# Editing a minibinder against a nuclear transport factor 2 family protein

The target was a nuclear transport factor 2 family protein from an unclassified Nocardia: MNMIFENELRHELAMLRAEVRELRDHRDIAALFDTFFFFEDRKSMNDEWAASVFTDDVLLELPPEDYRGIAGLAAHMTEVVALFGPTHHTTTDCHADVHGDHAVVRVNLTATHQHVSDGAVPLIVWGYLEADARRTAAGWRLSRMNFAKVMRTGEAPAGYAFDENLNVITVGD

The starting design was a 71-residue minibinder: FSEPKNPDETDEEWWERYQKRQEKRREKRKKKFRKEAKKLIKKVKKETKGEDVKKALRKAARDFAADYVFP

The site spanned the target's strands, adjoining loops and some helical surface. The binder's N-terminal loop and early first helix lay against the strands around target His99, Val104 and Asp132, and basic side chains farther along that helix met target Glu61 and Asp66. The second helix followed the target loop from Glu155 to Phe162. At the C-terminus, binder Phe70 sat in a hydrophobic pocket that included target Leu83, Phe84 and Tyr160.

All structures and effects on binding described here were computed rather than measured. Each candidate was built on, and compared with, the best design so far, called the working design.

## Candidate 1: F1E

With F1E, the binder's predicted affinity for the target fell sharply. Phe1, in the binder's N-terminal loop, had rested against target His95, Val104, Val105 and Arg106, with a backbone hydrogen bond to target Asp97. The variant could not be placed reliably, so its contacts were unknown. A charged glutamate was probably a poor substitute for a ring covering this strand surface, and the edit was dropped.

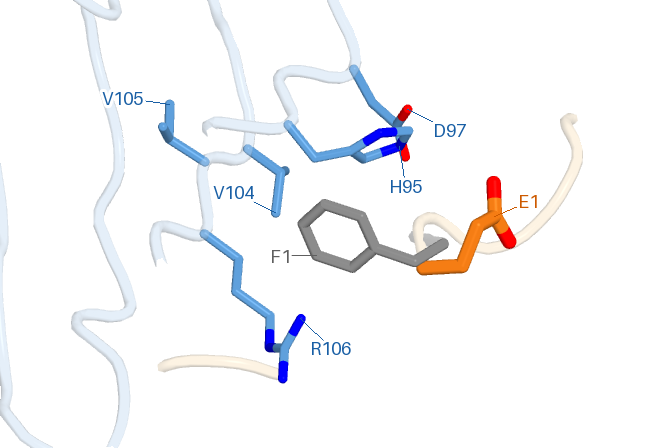
F1E overlaid on the earlier pose, with the old side chain in gray, the new one in orange, and target His95, Asp97, Val104, Val105 and Arg106 in blue. The close-ups each come from a single predicted structure, whose polar contacts are dashed; some don't hold up in repeat predictions, and the text doesn't count them.

## Candidate 2: Y18F, A61V, R62W and D67E

The variant with Y18F, A61V, R62W and D67E was expected to bind far less tightly than the working design. In the first helix, Tyr18 had hydrogen-bonded to target Asp132 and Arg144. In the second, Ala61 had fitted against target Ala161 and Phe162, Arg62 had paired with target Glu155, and Asp67 with target Lys149 and Arg152. Lost polar bonds or added bulk could have been responsible, but no dependable binding mode emerged and no edit could be singled out. None was kept.

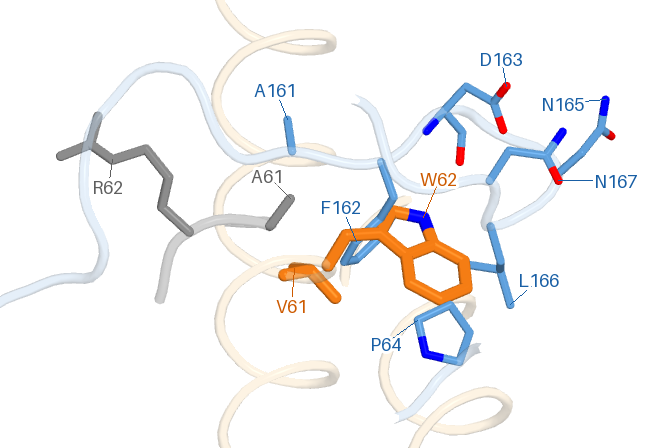
R62W and A61V overlaid on the earlier pose, near target Pro64, Ala161, Phe162 and Leu166.

## Candidate 3: W14H and A66E

In the W14H and A66E variant, modelled binding was much weaker than in the working design. Trp14, in the first helix, had covered target His99 and Val104, while Ala66, in the second, had sat against target Arg152 and Ala156. Histidine offers less nonpolar surface, and glutamate may not have fitted where a methyl group did. The variant's placement was too uncertain to check either idea, and both edits were discarded.

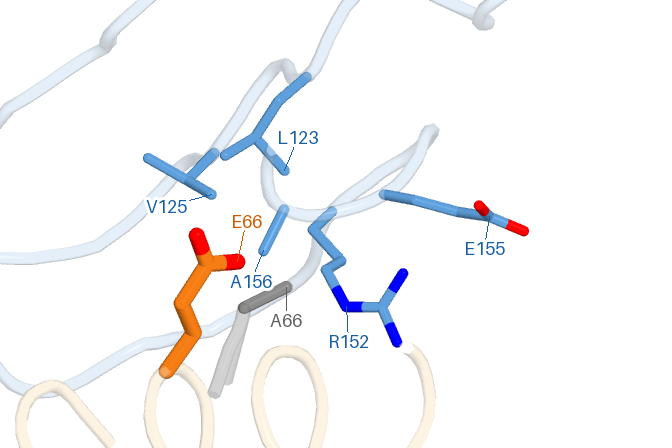
A66E overlaid on the earlier pose, near target Arg152, Glu155 and Ala156.

## Candidate 4: F64W

F64W modified the binder's second helix, and predicted affinity rose. Phe64 had leaned on target Phe162, and the tryptophan kept that contact while also reaching target Val168. Fuller coverage of this hydrophobic loop surface plausibly helped in this background. The candidate became the working design.

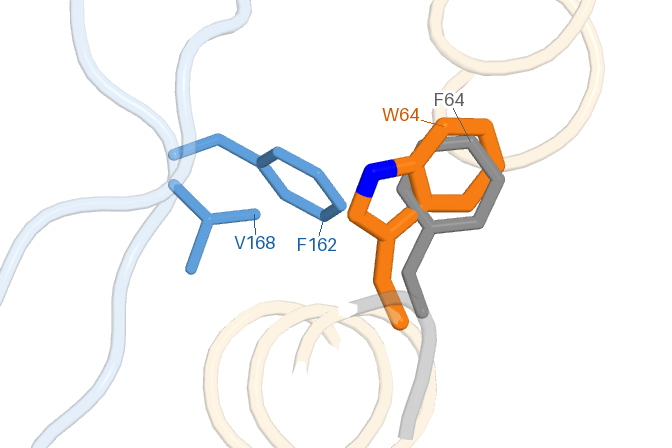
F64W beside target Phe162 and Val168.

## Candidate 5: Y18H and P71V

When Y18H and P71V were applied, computed binding went up. Binder His18 still touched target Val104 and hydrogen-bonded to Asp132, but lacked the tyrosine's bond to target Arg144, which binder Gln22 now engaged. The terminal Val71, like the proline, lay against target Phe147 and made backbone hydrogen bonds to target His89 and His113.

Binder Lys5 also gained contact with target His99, while the N-terminal backbone lost its bonds to target Asp97. These exchanges did not show which edit helped. Both were carried forward.

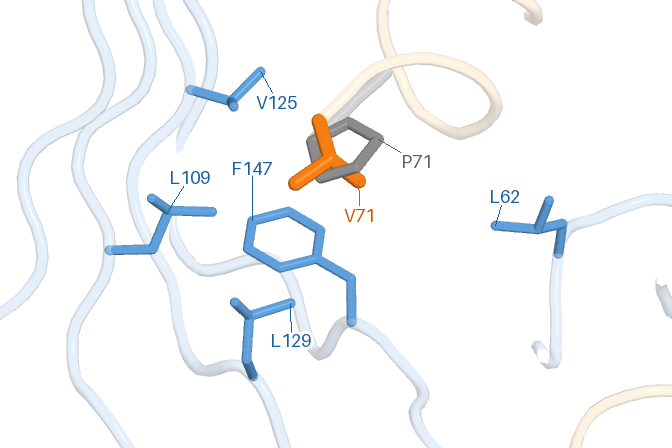
P71V among target Leu109, Val125 and Phe147.

## Candidate 6: V69I

Predicted binding strength for V69I seemed level with that of the working design. At the end of the second helix, Val69 had only grazed target Pro63, whereas isoleucine settled against target Val168. Binder Arg26 meanwhile traded its salt bridge with target Asp66 for one with Glu61. The added hydrophobic contact brought no evident net benefit, so valine stayed.

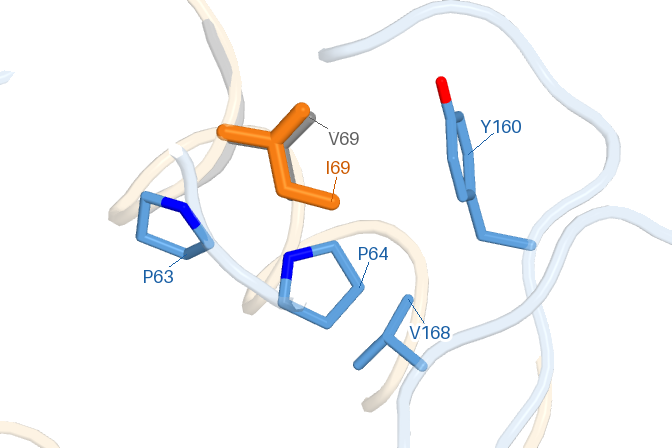
V69I near target Pro63, Tyr160 and Val168.

## Candidate 7: R29Y and K38D

With R29Y and K38D, both in the first helix, predicted affinity dropped steeply. Binder Arg29 had formed a salt bridge with target Glu61, while tyrosine lay on target Pro63 instead. Binder Lys38 had rested on target Leu166, but the shorter aspartate found no lasting partner. Salt bridges from binder Arg25 to target Glu130 and from binder Arg26 to target Asp66 also disappeared. Reduced positive charge near an acidic surface and lost packing may both have contributed. Neither edit was retained.

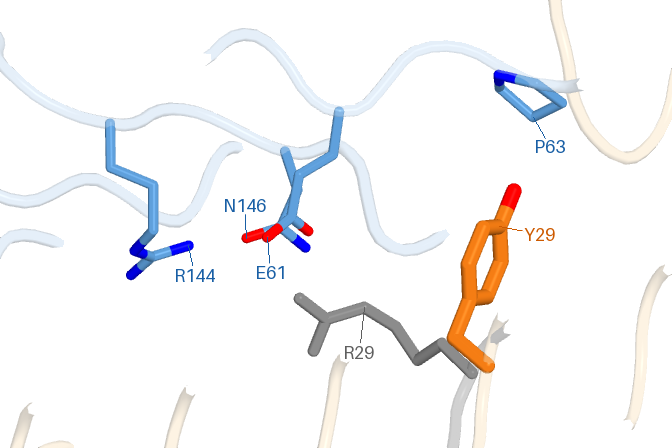
R29Y near target Glu61, Pro63 and Arg144.

## Candidate 8: R29Q

The R29Q variant was expected to bind about as well as the working design. Glutamine merely brushed target Glu61 and Asn146, but binder Arg25 switched from target Glu130 to Glu61, perhaps compensating. Binder Arg29 had also sat near the like-charged target Arg144, which may have offset its value. Losing its salt bridge was therefore unlikely to explain the previous candidate alone. The working design kept Arg29.

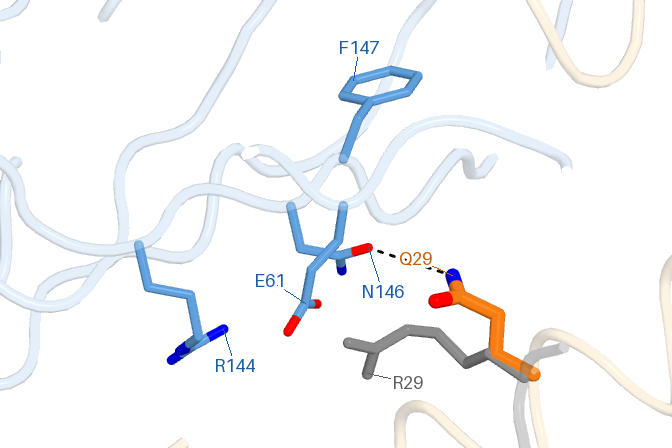
R29Q near target Glu61, Arg144 and Asn146.

## Candidate 9: Q22R

Q22R altered the first helix, and modelled affinity held roughly steady. Gln22 had hydrogen-bonded to target Arg144. Arginine formed salt bridges with target Glu61 and Asp132 and hydrogen bonds to target Asn146 and the Glu130 backbone, but it also put positive charge beside target Arg144. Repulsion and the cost of desolvation may have cancelled the gains. The edit was not adopted.

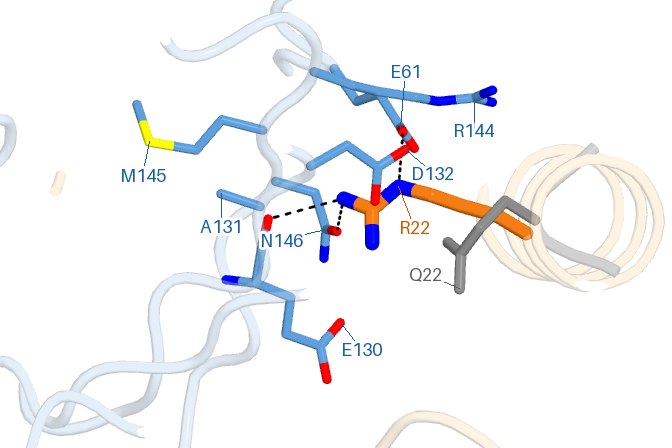
Q22R among target Glu61, Asp132, Arg144 and Asn146.

## Candidate 10: F33Y and F70K

When F33Y and F70K were introduced, predicted binding went down. In the first helix, Tyr33 kept the phenylalanine's contact with target Pro63 but not with Pro64. Binder Phe70 had nestled among target Val80, Leu83, Phe84, Leu123, Ala156, Pro157 and Tyr160. Lysine gave these up to pair with target Glu40 and touch Phe147. Vacating the hydrophobic pocket seemed the likelier cause, though the edits were not tested separately. Both were dropped.

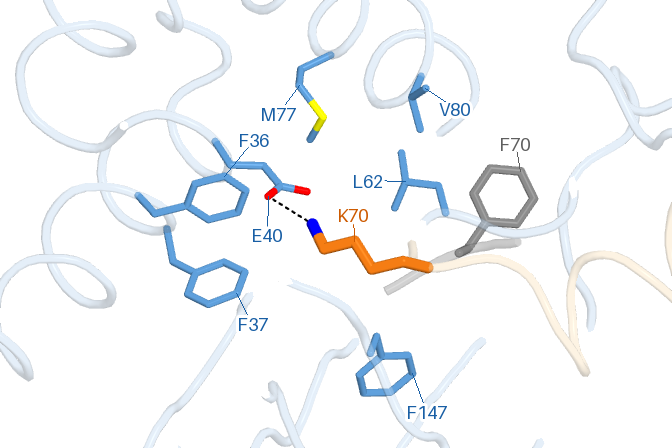
F70K near target Glu40, Val80 and Phe147.

## Candidate 11: R29H and A65I

Computed binding strength with R29H and A65I appeared about equal to that of the working design. Binder His29 only skimmed target Pro63, and binder Arg25 again took over the salt bridge to target Glu61. In the second helix, Ile65 kept the alanine's contact with target Tyr160 and added Val168. As with V69I, reaching that valine came with no net gain, although opposing effects could have been hidden here. The working design was unchanged.

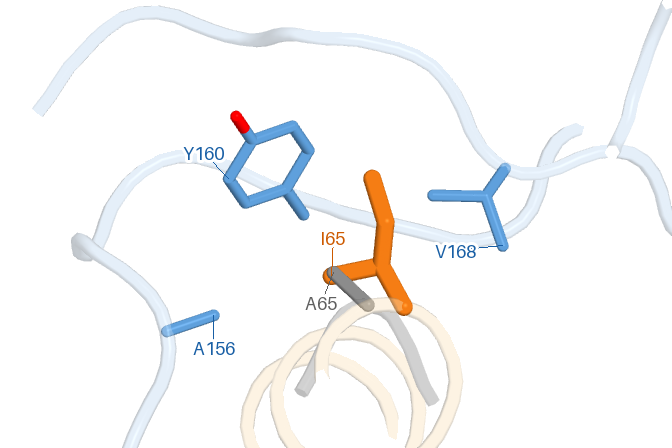
A65I beside target Ala156, Tyr160 and Val168.

## Candidate 12: W15F, Q22E, R34K and W64F

With W15F, Q22E, R34K and W64F, predicted affinity rose. Along the first helix, Phe15 kept the tryptophan's contacts with target His102 and Asp132. Binder Glu22 formed a salt bridge with target Arg144, despite lying near target Glu61. Binder Lys34 hydrogen-bonded to target Asn167, whereas the arginine had lacked a stable partner, and binder Glu12 gained a hydrogen bond to target His102.

W64F reversed the earlier edit, yet phenylalanine now touched both target Phe162 and Val168, so that reach did not require tryptophan. The new polar contacts offered a plausible explanation, but no single edit could be credited. All four entered the working design.

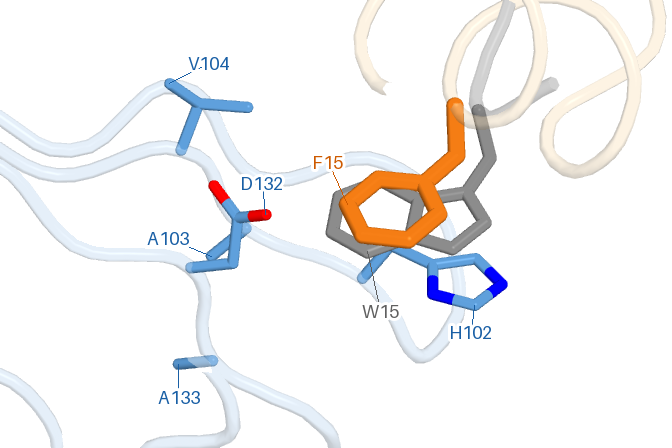
W15F beside target His102, Val104 and Asp132.

## Candidate 13: E12Y, K30R, I41Y and R58Q

The variant carrying E12Y, K30R, I41Y and R58Q was expected to bind about as tightly as the working design. In the first helix, Tyr12 lost hold of target His102, Arg30 preserved the salt bridge to target Asp66, and Tyr41 retained target Phe162 but not Leu166. In the second, Gln58 left target Ala161 and only grazed Tyr160. The thinner contacts did not explain the unchanged prediction. None of the edits was kept.

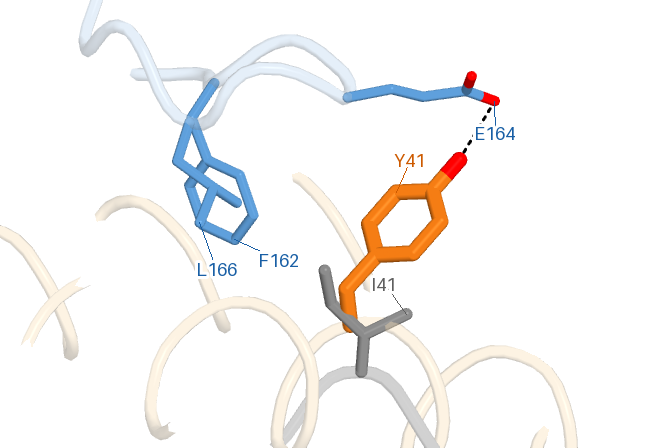
I41Y near target Phe162, Glu164 and Leu166.

## Candidate 14: E12D

In the E12D variant, modelled binding was about as strong as in the working design. Aspartate, near the start of the first helix, kept the hydrogen bond to target His102 but lost the glutamate's packing against it. That packing apparently mattered little, and Glu12 stayed.

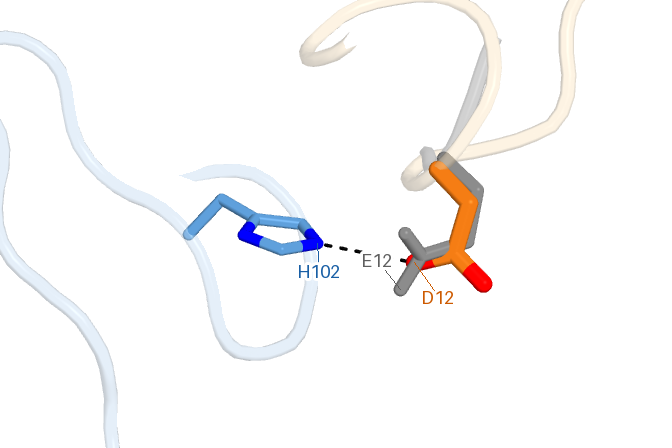
E12D beside target His102.

## Candidate 15: F15M

F15M changed the next turn of the helix, and predicted affinity was essentially unmoved. Methionine still touched target His102 but no longer Asp132, and binder Glu12 lost its contacts with that histidine. A flexible nonpolar side chain seemed adequate here but offered no advantage, so Phe15 remained.

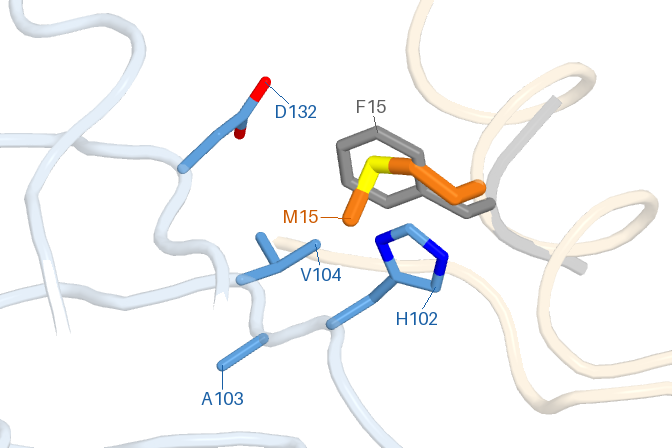
F15M near target His102 and Asp132.

## The final design

The best design was candidate 12, predicted to bind far better than the start. It carried W15F, Y18H, Q22E, R34K and P71V, with position 64 back at phenylalanine.

Its sequence was: FSEPKNPDETDEEWFERHQKREEKRREKRKKKFKKEAKKLIKKVKKETKGEDVKKALRKAARDFAADYVFV

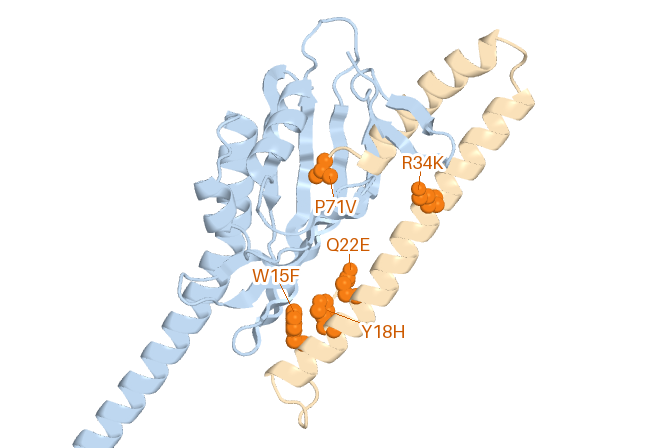
The whole final complex, with the target in pale blue, the binder in pale orange, and side chains that differ from the start as orange spheres.

## What this target wants from a binder

The predictions favored hydrophobic anchors at both ends of the binder: Phe1 on the strands around target Val104, and Phe70 in the pocket by target Phe84 and Tyr160. Only the first was tested alone. They also favored an aromatic ring at binder position 64 spanning target Phe162 and Val168. The improved designs all kept Trp14 over target His99, small side chains at 61 and 66, and terminal backbone bonds to target His89 and His113.

Between the anchors, the favored design matched the target's polar groups. It placed His18 by target Asp132, an acid at 22 by target Arg144, and Lys34 by target Asn167. Basic first-helix residues faced target Glu61 and Asp66, while binder Arg62 and Asp67 paired with target Glu155 and Arg152. Binder positions 12, 15 and 29 tolerated some substitution, and extra contacts from Arg22, Ile65 or Ile69 came with no predicted gain.

The predictions argued most directly against an acid at binder position 1. With less certainty, because the edits came in groups, they also disfavored lysine at 70, a smaller ring at 14, added bulk at 61, 62 or 66, and stripping positive charge from 29 and 38 together.